Student: The target is an ImmA/IrrE family metallo-endopeptidase from Xanthomonadaceae: MSTPEALLRSLGIDSPAGIDLETIAWTCGLDVRYSPLNGCDARIVGMGDRGVLTVNSAQGLARQRFSLAHELGHWQLHRGRLMLCRAEEIEGSVSEARGLEVDADHFAAALLMPRFLFEPAAAALNGRPPWAMAESLAGQFQTSLLATALRMIALDIWSGWLVCHTRTGRPFAFKAPAAEDLGRPPIAVDYRSGAFDIVHAGVEGVVSRQLAGDAWFAGAQRRIAIEHSRAYPPDRALTFVRLA

The starting design is a 74-residue minibinder: MSEIDKFLELLQKAVDELPDEILKQDPLIRVKDLDGKPYVMVIIGNMIFVEPEEQFDEEINDIEINLKELAKKK

The predicted pose of the binder on its target:
């Protein structure tokens, strides 16, 4: 089994535009097709080392690319493991199945936004605000803005947090590996944050601020939080945040 | 189109015709290929695999799909 980056390197892919998912899938034994599907984003029908990967054409193009890469991850990593999970389904199967989905998501992210291409592209955008960087990278790699932002976190391009707030729901947050572990950001968005203006006052676009650190992390009142919040439909605010 | 590609395409059509209730059970379903050879279709989430029937020693669902008959449909 090749890692996503090893697979890309073995095919001589050296640019984001060169990431040809149909060709990559073909080298793995999969013929890719696009058609409407009911109830799923993509599906593989396989026998031995050959298969057909159908991508649900009723999705936007970035989502189609992710769905393809995600199922390719299952094909590359999990074919034997899926048969074993089926045999062991009496106990623990739900937890292991969730782990397999996480693995496929990580495979997809690394295939679409490999470190050896994504880091230099981000470095070339050094000095730009993080949401401007994310938009440029999303265009280069043909990925959704959210997937791109998450990759920036995963690769420590933003050495902080990405936090999603809604008006009424629980927030979710992702910490970069190199970021300080300051505990989870607060459930309620702080009045001082641009995220508050987005979710409660309907402000559109990007709001960037420097705040007392306790707006985001308990006990950090003597530090400065740097935040960049943006509207993300429907009714969400996505915030890149770190302590200075 | 290769024989495997045609086989896989017919399998995909057969899966589309199965009731969602059955697909959710992750069943083992008997399949006969275009030459009448017996296989078992294993459905796990969005992944569908076909293996020779003799590789299975567990109970197989009573449902059978005959690809030769399916290929005759218009």
């Amino acid at each position: 089994m090749s890692t996503p980056e090893a697979l890309l390197r073995s095919l001589g892919i050296d640019s984001p535009a060169g990431i040809d998912l149909e060709t990559i899938a073909w080298t793995c034994g999969l013929d890719v097709r696009y058609s409407p599907l009911n109830g799923c984003d993509a599906r593989i029908v396989g026998m031995g080392d050959r298969g057909v990967l159908t991508v649900n054409s009723a999705q936007g193009l970035a989502r189609q690319r992710f769905s393809l890469a995600h199922e390719l991850g299952h094909w590359q990593l999990h074919r034997g493991r899926l048969m074993l999970c089926r045999a062991e389904e009496i106990e623990g199967s739900v937890s292991e199945a969730r782990g397999l989905e996480v693995d496929a998501d990580h495979f997809a992210a690394a295939l679409l936004m490999p470190r050896f291409l994504f880091e230099p592209a981000a470095a070339a955008l050094n000095g730009r605000p993080p949401w401007a960087m994310a938009e440029s990278l999303a265009g280069q790699f043909q990925t959704s803005l959210l997937a791109t932002a998450l990759r920036m976190i995963a690769l420590d391009i933003w050495s902080g947090w990405l936090v999603c707030h809604t008006r009424t729901g629980r927030p979710f947050a992702f910490k970069a590996p190199a970021a300080e572990d300051l505990g989870r950001p607060p459930i309620a968005v702080d009045y001082r944050s641009g995220a508050f203006d987005i979710v409660h006052a309907g402000v559109e676009g990007v709001v960037s601020r420097q705040l007392a650190g306790d707006a985001w992390f308990a006990g950090a009142q003597r530090r400065i939080a740097i935040e960049h919040s943006r509207a993300y439909p429907p009714d969400r605010a996505l915030t890149f945040v770190r302590l200075a | 189109m290769s024989e495997i590609d045609k086989f896989l395409e017919l399998l995909q059509k057969a899966v589309d015709e199965l009731p969602d209730e059955i697909l959710k059970q992750d069943p083992l379903i008997r399949v006969k290929d275009l030459d009448g050879k017996p296989y078992v279709m294993v459905i796990i989430g969005n992944m569908i695999f076909v293996e020779p029937e003799e590789q299975f020693d567990e109970e197989i669902n009573d449902i059978e799909i005959n690809l030769k008959e399916l290929a005759k449909k218009k």

Where do they meet?

Tutor: Every complex here is a computer model, so structures and binding outcomes alike are predicted rather than measured. The binder's third strand pairs with the backbone of target Ile44 and Gly46. Its first helix covers target Val45, Met47 and Val52, with salt bridges to target Arg43 and Arg50. Other binder side chains reach target Trp75, Leu82, Met83 and Arg86. Residues I don't label as the target's belong to the binder.

Student: What does V15E do in the first helix?

Tutor: Val15 only grazes target Arg43, yet the substitution is predicted to diminish binding sharply. No reliable pose emerges. Perhaps a charge is poorly tolerated near hydrophobic target Val45.

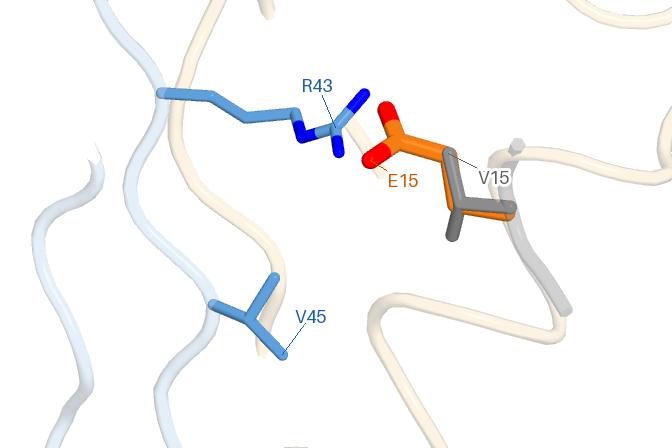
V15E overlaid on the earlier pose, with the old side chain gray, the new one orange, and target Arg43 and Val45 blue. Dashes in these pictures mark polar contacts in a single prediction; some don't hold up in repeat predictions, and the text doesn't count them.

Student: And I4P/N46E/E58Y?

Tutor: Ile4 rests against target Arg50, while in the loops Asn46 hydrogen-bonds to the backbone of target Ala42 and Ile44, and Glu58 pairs with target Arg86. This design underperforms in silico, and its placement is uncertain. Proline may disturb the helix, or the polar contacts may be missed.

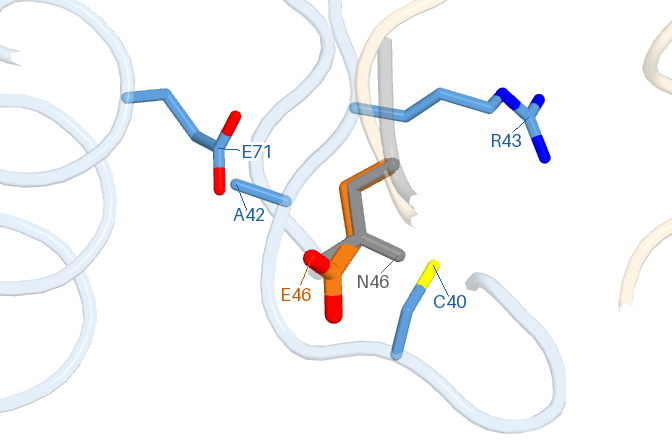
N46E near target Cys40, Ala42, Arg43 and Glu71.

Student: What about Q12V?

Tutor: Gln12, on the helix, lies against target Val45 and hydrogen-bonds to target Thr54. With valine, the modelled interaction gets much stronger, and this becomes the working design. Val12 touches target Val45 and Val52. Leu8 loses both of those contacts, and Val15 replaces Leu11 against target Val45. A compact nonpolar side chain probably suits this patch better than an amide.

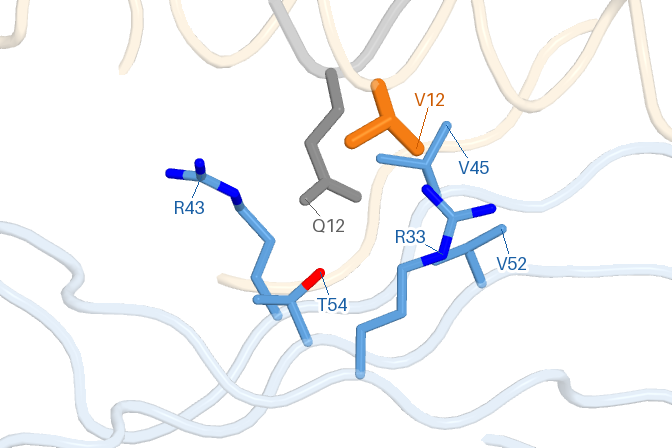
Q12V beside target Val45, Val52 and Thr54.

Student: How does F49Y/V50I fare in the third strand?

Tutor: Phe49 sits against target Arg79, Leu82 and Met83; Val50 pairs with target Gly46 and touches target Met47. The combination is expected to reduce affinity. Ile50 keeps valine's contacts, but Tyr49 moves toward target Trp75 and hydrogen-bonds to the backbone of target Gly48. That bond may not repay the packing it abandons.

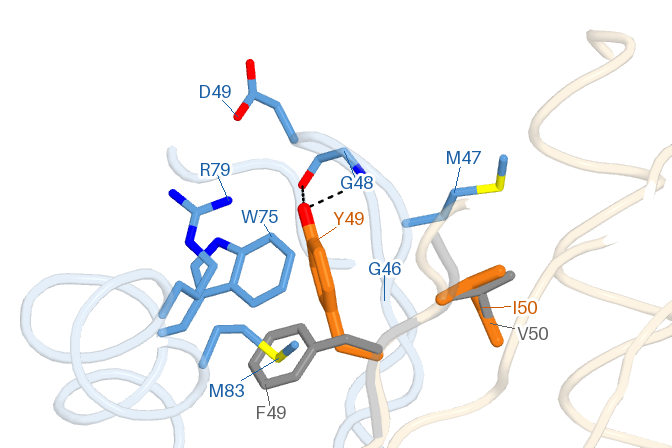
F49Y/V50I with target Gly46, Met47, Gly48, Trp75 and Met83.

Student: What happens with L8Y?

Tutor: Leu8 lies over target Gly46, Arg50 and Gly51. The modelled interaction gets weaker. Tyrosine adds hydrogen bonds to the backbone of target Met47 and Arg50, but Ile4 loses target Arg50 and Val15 loses target Val45. The larger ring may unseat the rest of the helix.

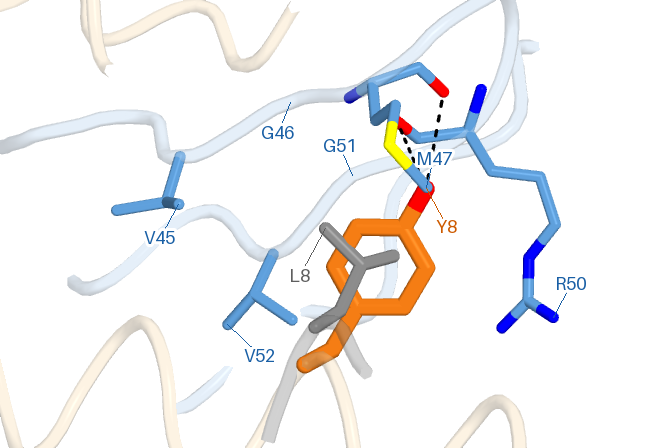
L8Y against target Met47, Arg50, Gly51 and Val52.

Student: And L8H/V12Y?

Tutor: Leu8 covers that same glycine-rich stretch, and Val12 meets target Val45 and Val52. The design underperforms badly in silico, with no dependable pose. Two rings bearing polar groups may fit poorly on this closely packed face, though their effects can't be separated.

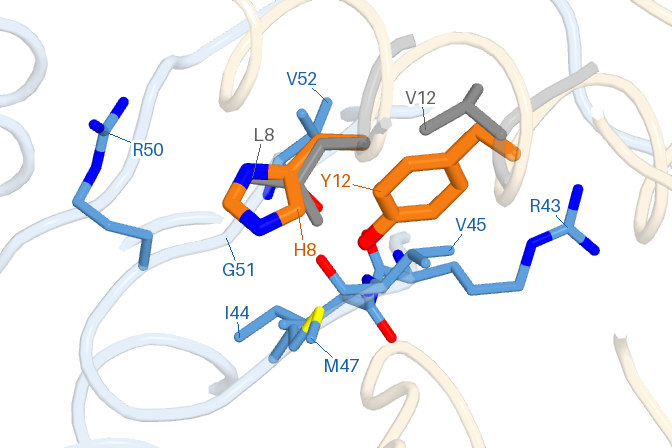
L8H/V12Y overlaid on the earlier pose, near target Val45, Gly51 and Val52.

Student: What does I48K do?

Tutor: Ile48 pairs its backbone with target Ile44 and Gly46 and leans on target Arg43 and Val45. Lysine is expected to reduce affinity greatly. The complex is too uncertain to inspect, but a positive charge beside an arginine and a valine plausibly destabilizes the strand pairing.

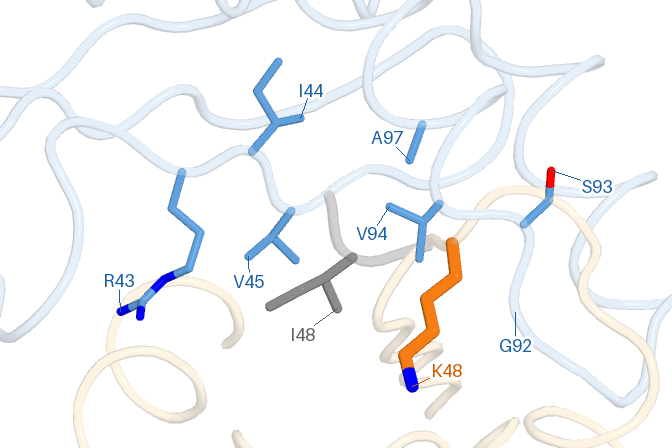
I48K overlaid on the earlier pose, beside target Arg43, Ile44 and Val45.

Student: How about I4Q/V12F?

Tutor: Ile4 contacts target Arg50, and Val12 the two target valines. The modelled interaction gets far weaker. Gln4 retains its neighbor, whereas Phe12 leaves target Val45 and lies on target Val52 and Thr54. I suspect the ring is too large, although this pair doesn't isolate it.

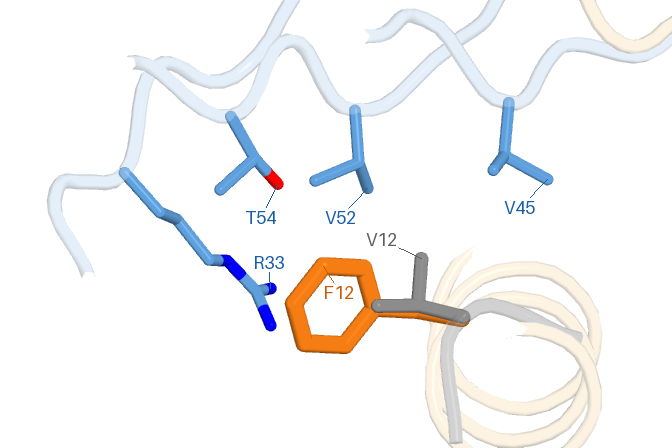
V12F among target Arg33, Val45, Val52 and Thr54.

Student: What comes of L28P/I44N/E58Q?

Tutor: Loop residues Leu28 and Glu58 touch target Arg86, the latter only lightly, and Ile44 in the second strand meets target Leu82 and Arg86. This design outperforms in silico and becomes the working design. Pro28 keeps its contact, Gln58 stays peripheral, and Asn44 hydrogen-bonds to the backbone of target Leu82. Asp26 also gains a salt bridge to target Arg86, and Phe49 reaches target Trp75. These gains may explain the result, but no single substitution can take credit.

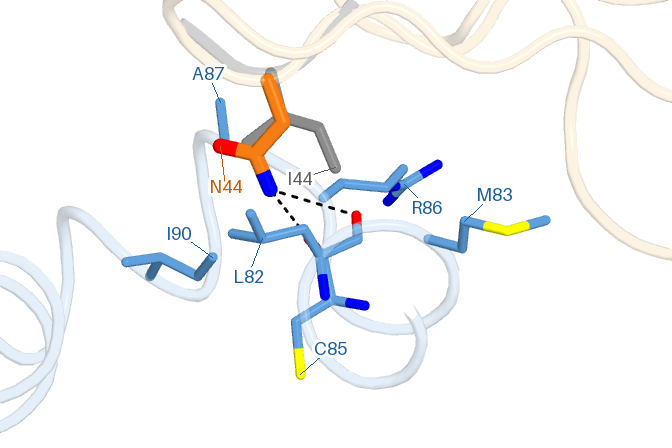
I44N near target Leu82, Cys85, Arg86 and Ala87.

Student: And F49R/V50I/E59K?

Tutor: Phe49 now nestles among target Trp75, Arg79, Leu82 and Met83. Val50 pairs with target Gly46, and Glu59 brushes target Arg86. Together the substitutions are predicted to diminish binding. Ile50 preserves the pairing, but Arg49 makes only glancing contacts and Lys59 has no lasting partner. Lost aromatic packing is a likely cost, as is positive charge near the target's arginines.

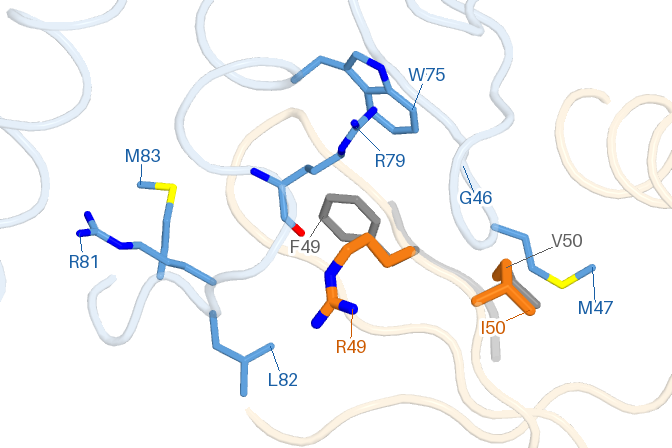
F49R/V50I with target Gly46, Trp75, Arg79 and Leu82.

Student: What does V12F do alone?

Tutor: Val12 still sits on target Val45 and Val52. The design underperforms by a wide margin in silico. Phe12 again leaves target Val45, lying against target Arg33, Val52 and Thr54, while Ile4 and Leu8 lose contacts. Here the substitution is isolated, which supports the idea that bulk at position 12 displaces the helix.

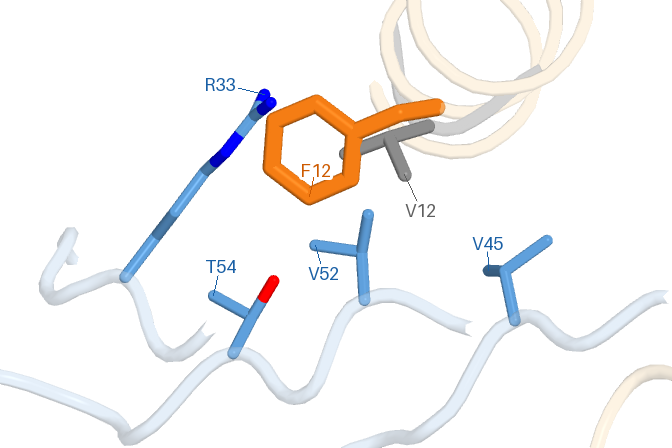
V12F beside target Arg33, Val45, Val52 and Thr54.

Student: What about D5E/F7L, early in the helix?

Tutor: Asp5 forms a salt bridge with target Arg50 but lies near negatively charged target Asp31; Phe7 touches target Met47. The pair is predicted to boost binding and joins the working design. Glu5 keeps the bridge and also rests along target Arg50, while Leu7 and now Leu8 contact target Met47. Glutamate's extra reach may ease the repulsion, though either substitution could be responsible.

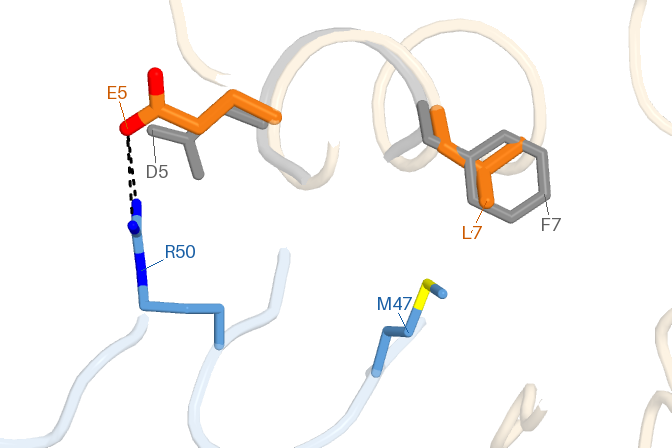
D5E/F7L with target Met47 and Arg50.

Student: How does L7E/Q58N/E59I compare?

Tutor: Leu7 touches target Met47, Gln58 skims target Leu84, and Glu59 now forms a salt bridge with target Arg86. The modelled interaction gets much weaker. Glu7 stays against target Met47, but Asn58 has no stable contact, Ile59 cannot form the bridge, and Leu8 loses much of its packing. Both the missing bridge and a charge against methionine could contribute.

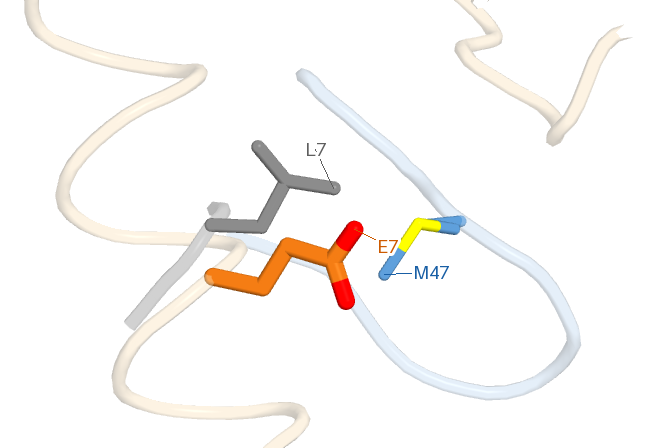
L7E beside target Met47.

Student: And D16E/I48F/F49Q?

Tutor: Asp16 pairs with target Arg43, Ile48 lies on target Arg43 and Val45, and Phe49 occupies the patch around target Trp75. A large reduction in affinity is expected, and there is no trustworthy pose. Enlarging one central strand residue while making its neighbor polar may spoil the fit.

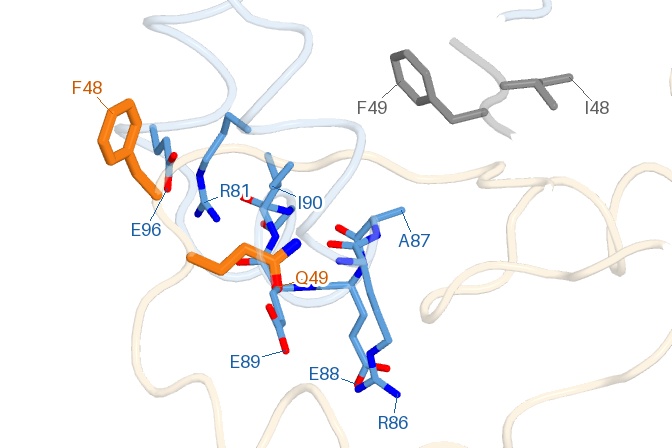
I48F/F49Q overlaid on the earlier pose, with target Arg81, Arg86, Glu88 and Ile90 drawn.

Student: What happens with M47Q/Q58F?

Tutor: Binder Met47 tucks among target Ile44, His74, Trp75 and Leu82, while Gln58 just reaches target Leu84. This design underperforms in silico. Gln47 gains a hydrogen bond to target Glu71 but loses target Trp75, and Phe58 finds no steady partner. The pocket seems to favor nonpolar contact over that added bond.

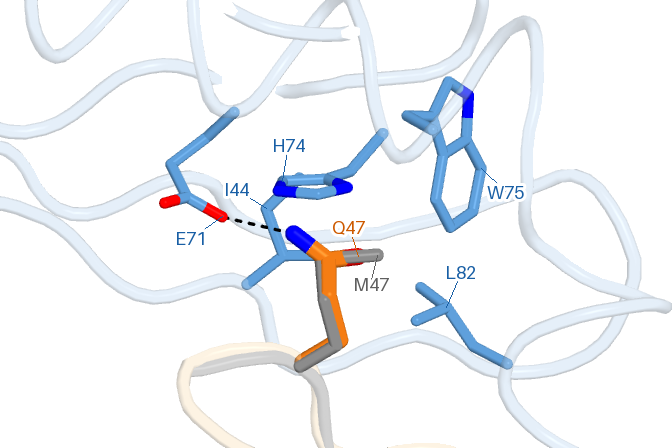
M47Q among target Ile44, Glu71, His74, Trp75 and Leu82.

Student: What about D26E/M47F?

Tutor: Asp26, in a loop, forms a salt bridge with target Arg86 and hydrogen-bonds to the backbone of target Glu88; binder Met47 fills the pocket just described. Predicted binding is essentially unchanged, so the working design stays. Phe47 exchanges target His74 for target Arg79, and Glu26 makes only a backbone hydrogen bond to target Arg86. The pocket may accept another hydrophobic residue, though opposing effects could be cancelling.

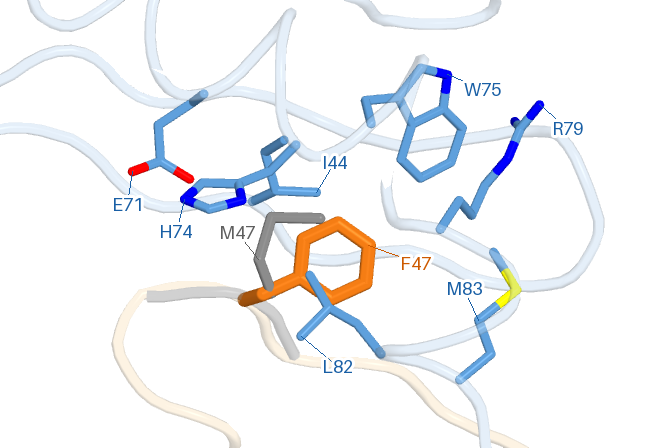
M47F among target Ile44, His74, Trp75, Arg79 and Leu82.

Student: And I4M?

Tutor: Ile4 rests on target Arg50. The design performs about equally in silico and isn't carried forward. Met4 switches to target Met47, with nearby contacts both gained and lost, suggesting some latitude at this end of the helix.

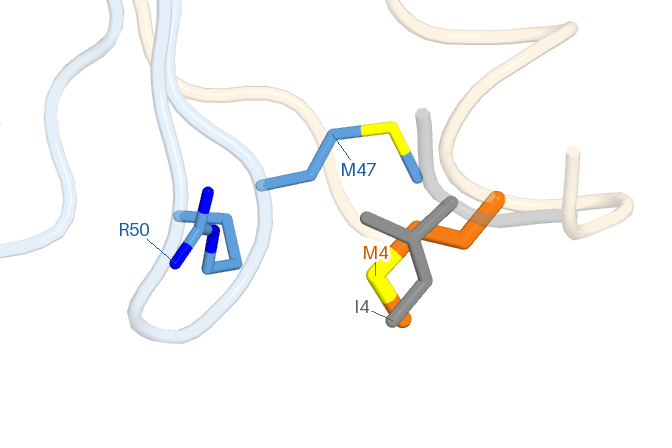
I4M near target Met47 and Arg50.

Student: What does L8T/V15D/V50Q do?

Tutor: Leu8 spans target Val45, Gly46, Met47, Arg50 and Gly51. Val15 meets target Arg43 and Val45, and Val50 pairs with target Gly46. The substitutions are predicted to diminish binding severely, leaving the pose unresolved. Making all three polar probably strips hydrophobic cover from the target's strands.

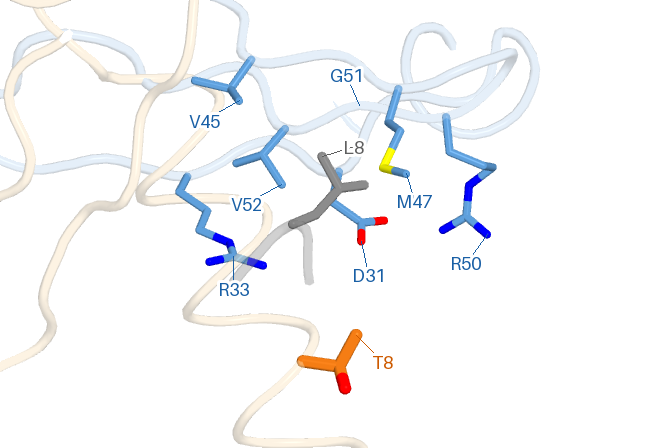
L8T overlaid on the earlier pose, near target Val45, Met47, Arg50 and Gly51.

Student: Which design is best overall?

Tutor: The one carrying D5E/F7L/Q12V/L28P/I44N/E58Q, which far outperforms the start in silico and has a confidently modelled interface.

Its sequence is: MSEIEKLLELLVKAVDELPDEILKQDPPIRVKDLDGKPYVMVINGNMIFVEPEEQFDQEINDIEINLKELAKKK

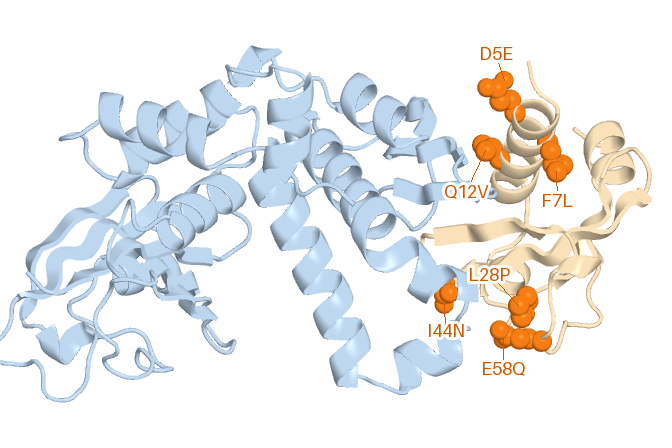
The final complex, with the target pale blue, the binder pale orange, and side chains that differ from the start as orange spheres.

Student: So what does this target want from a binder?

Tutor: The predictions favor a strand paired with target Ile44 and Gly46 through binder Asn46, Ile48 and Val50. Its side chains are best kept hydrophobic: methionine or perhaps phenylalanine at 47, isoleucine at 48 and phenylalanine at 49. Beside it, they favor a helix presenting aliphatic Leu7, Leu8, Val12 and Val15, with a compact residue especially valuable at 12.

Around that core, the favored design sets Glu5, Glu9 and Asp16 against target Arg50, Arg33 and Arg43, respectively, and Asp26 and Glu59 against target Arg86. Asn44 hydrogen-bonds to the backbone of target Leu82, Cys85 and Ala87.

The clearest things to avoid are large rings at 8 and 12, negative charge at 15 and positive charge at 48. Combined substitutions also argue against polar residues at 7, 47 and 49. In these models, an extra hydrogen bond is usually a poor trade when it disturbs the hydrophobic core of the interface.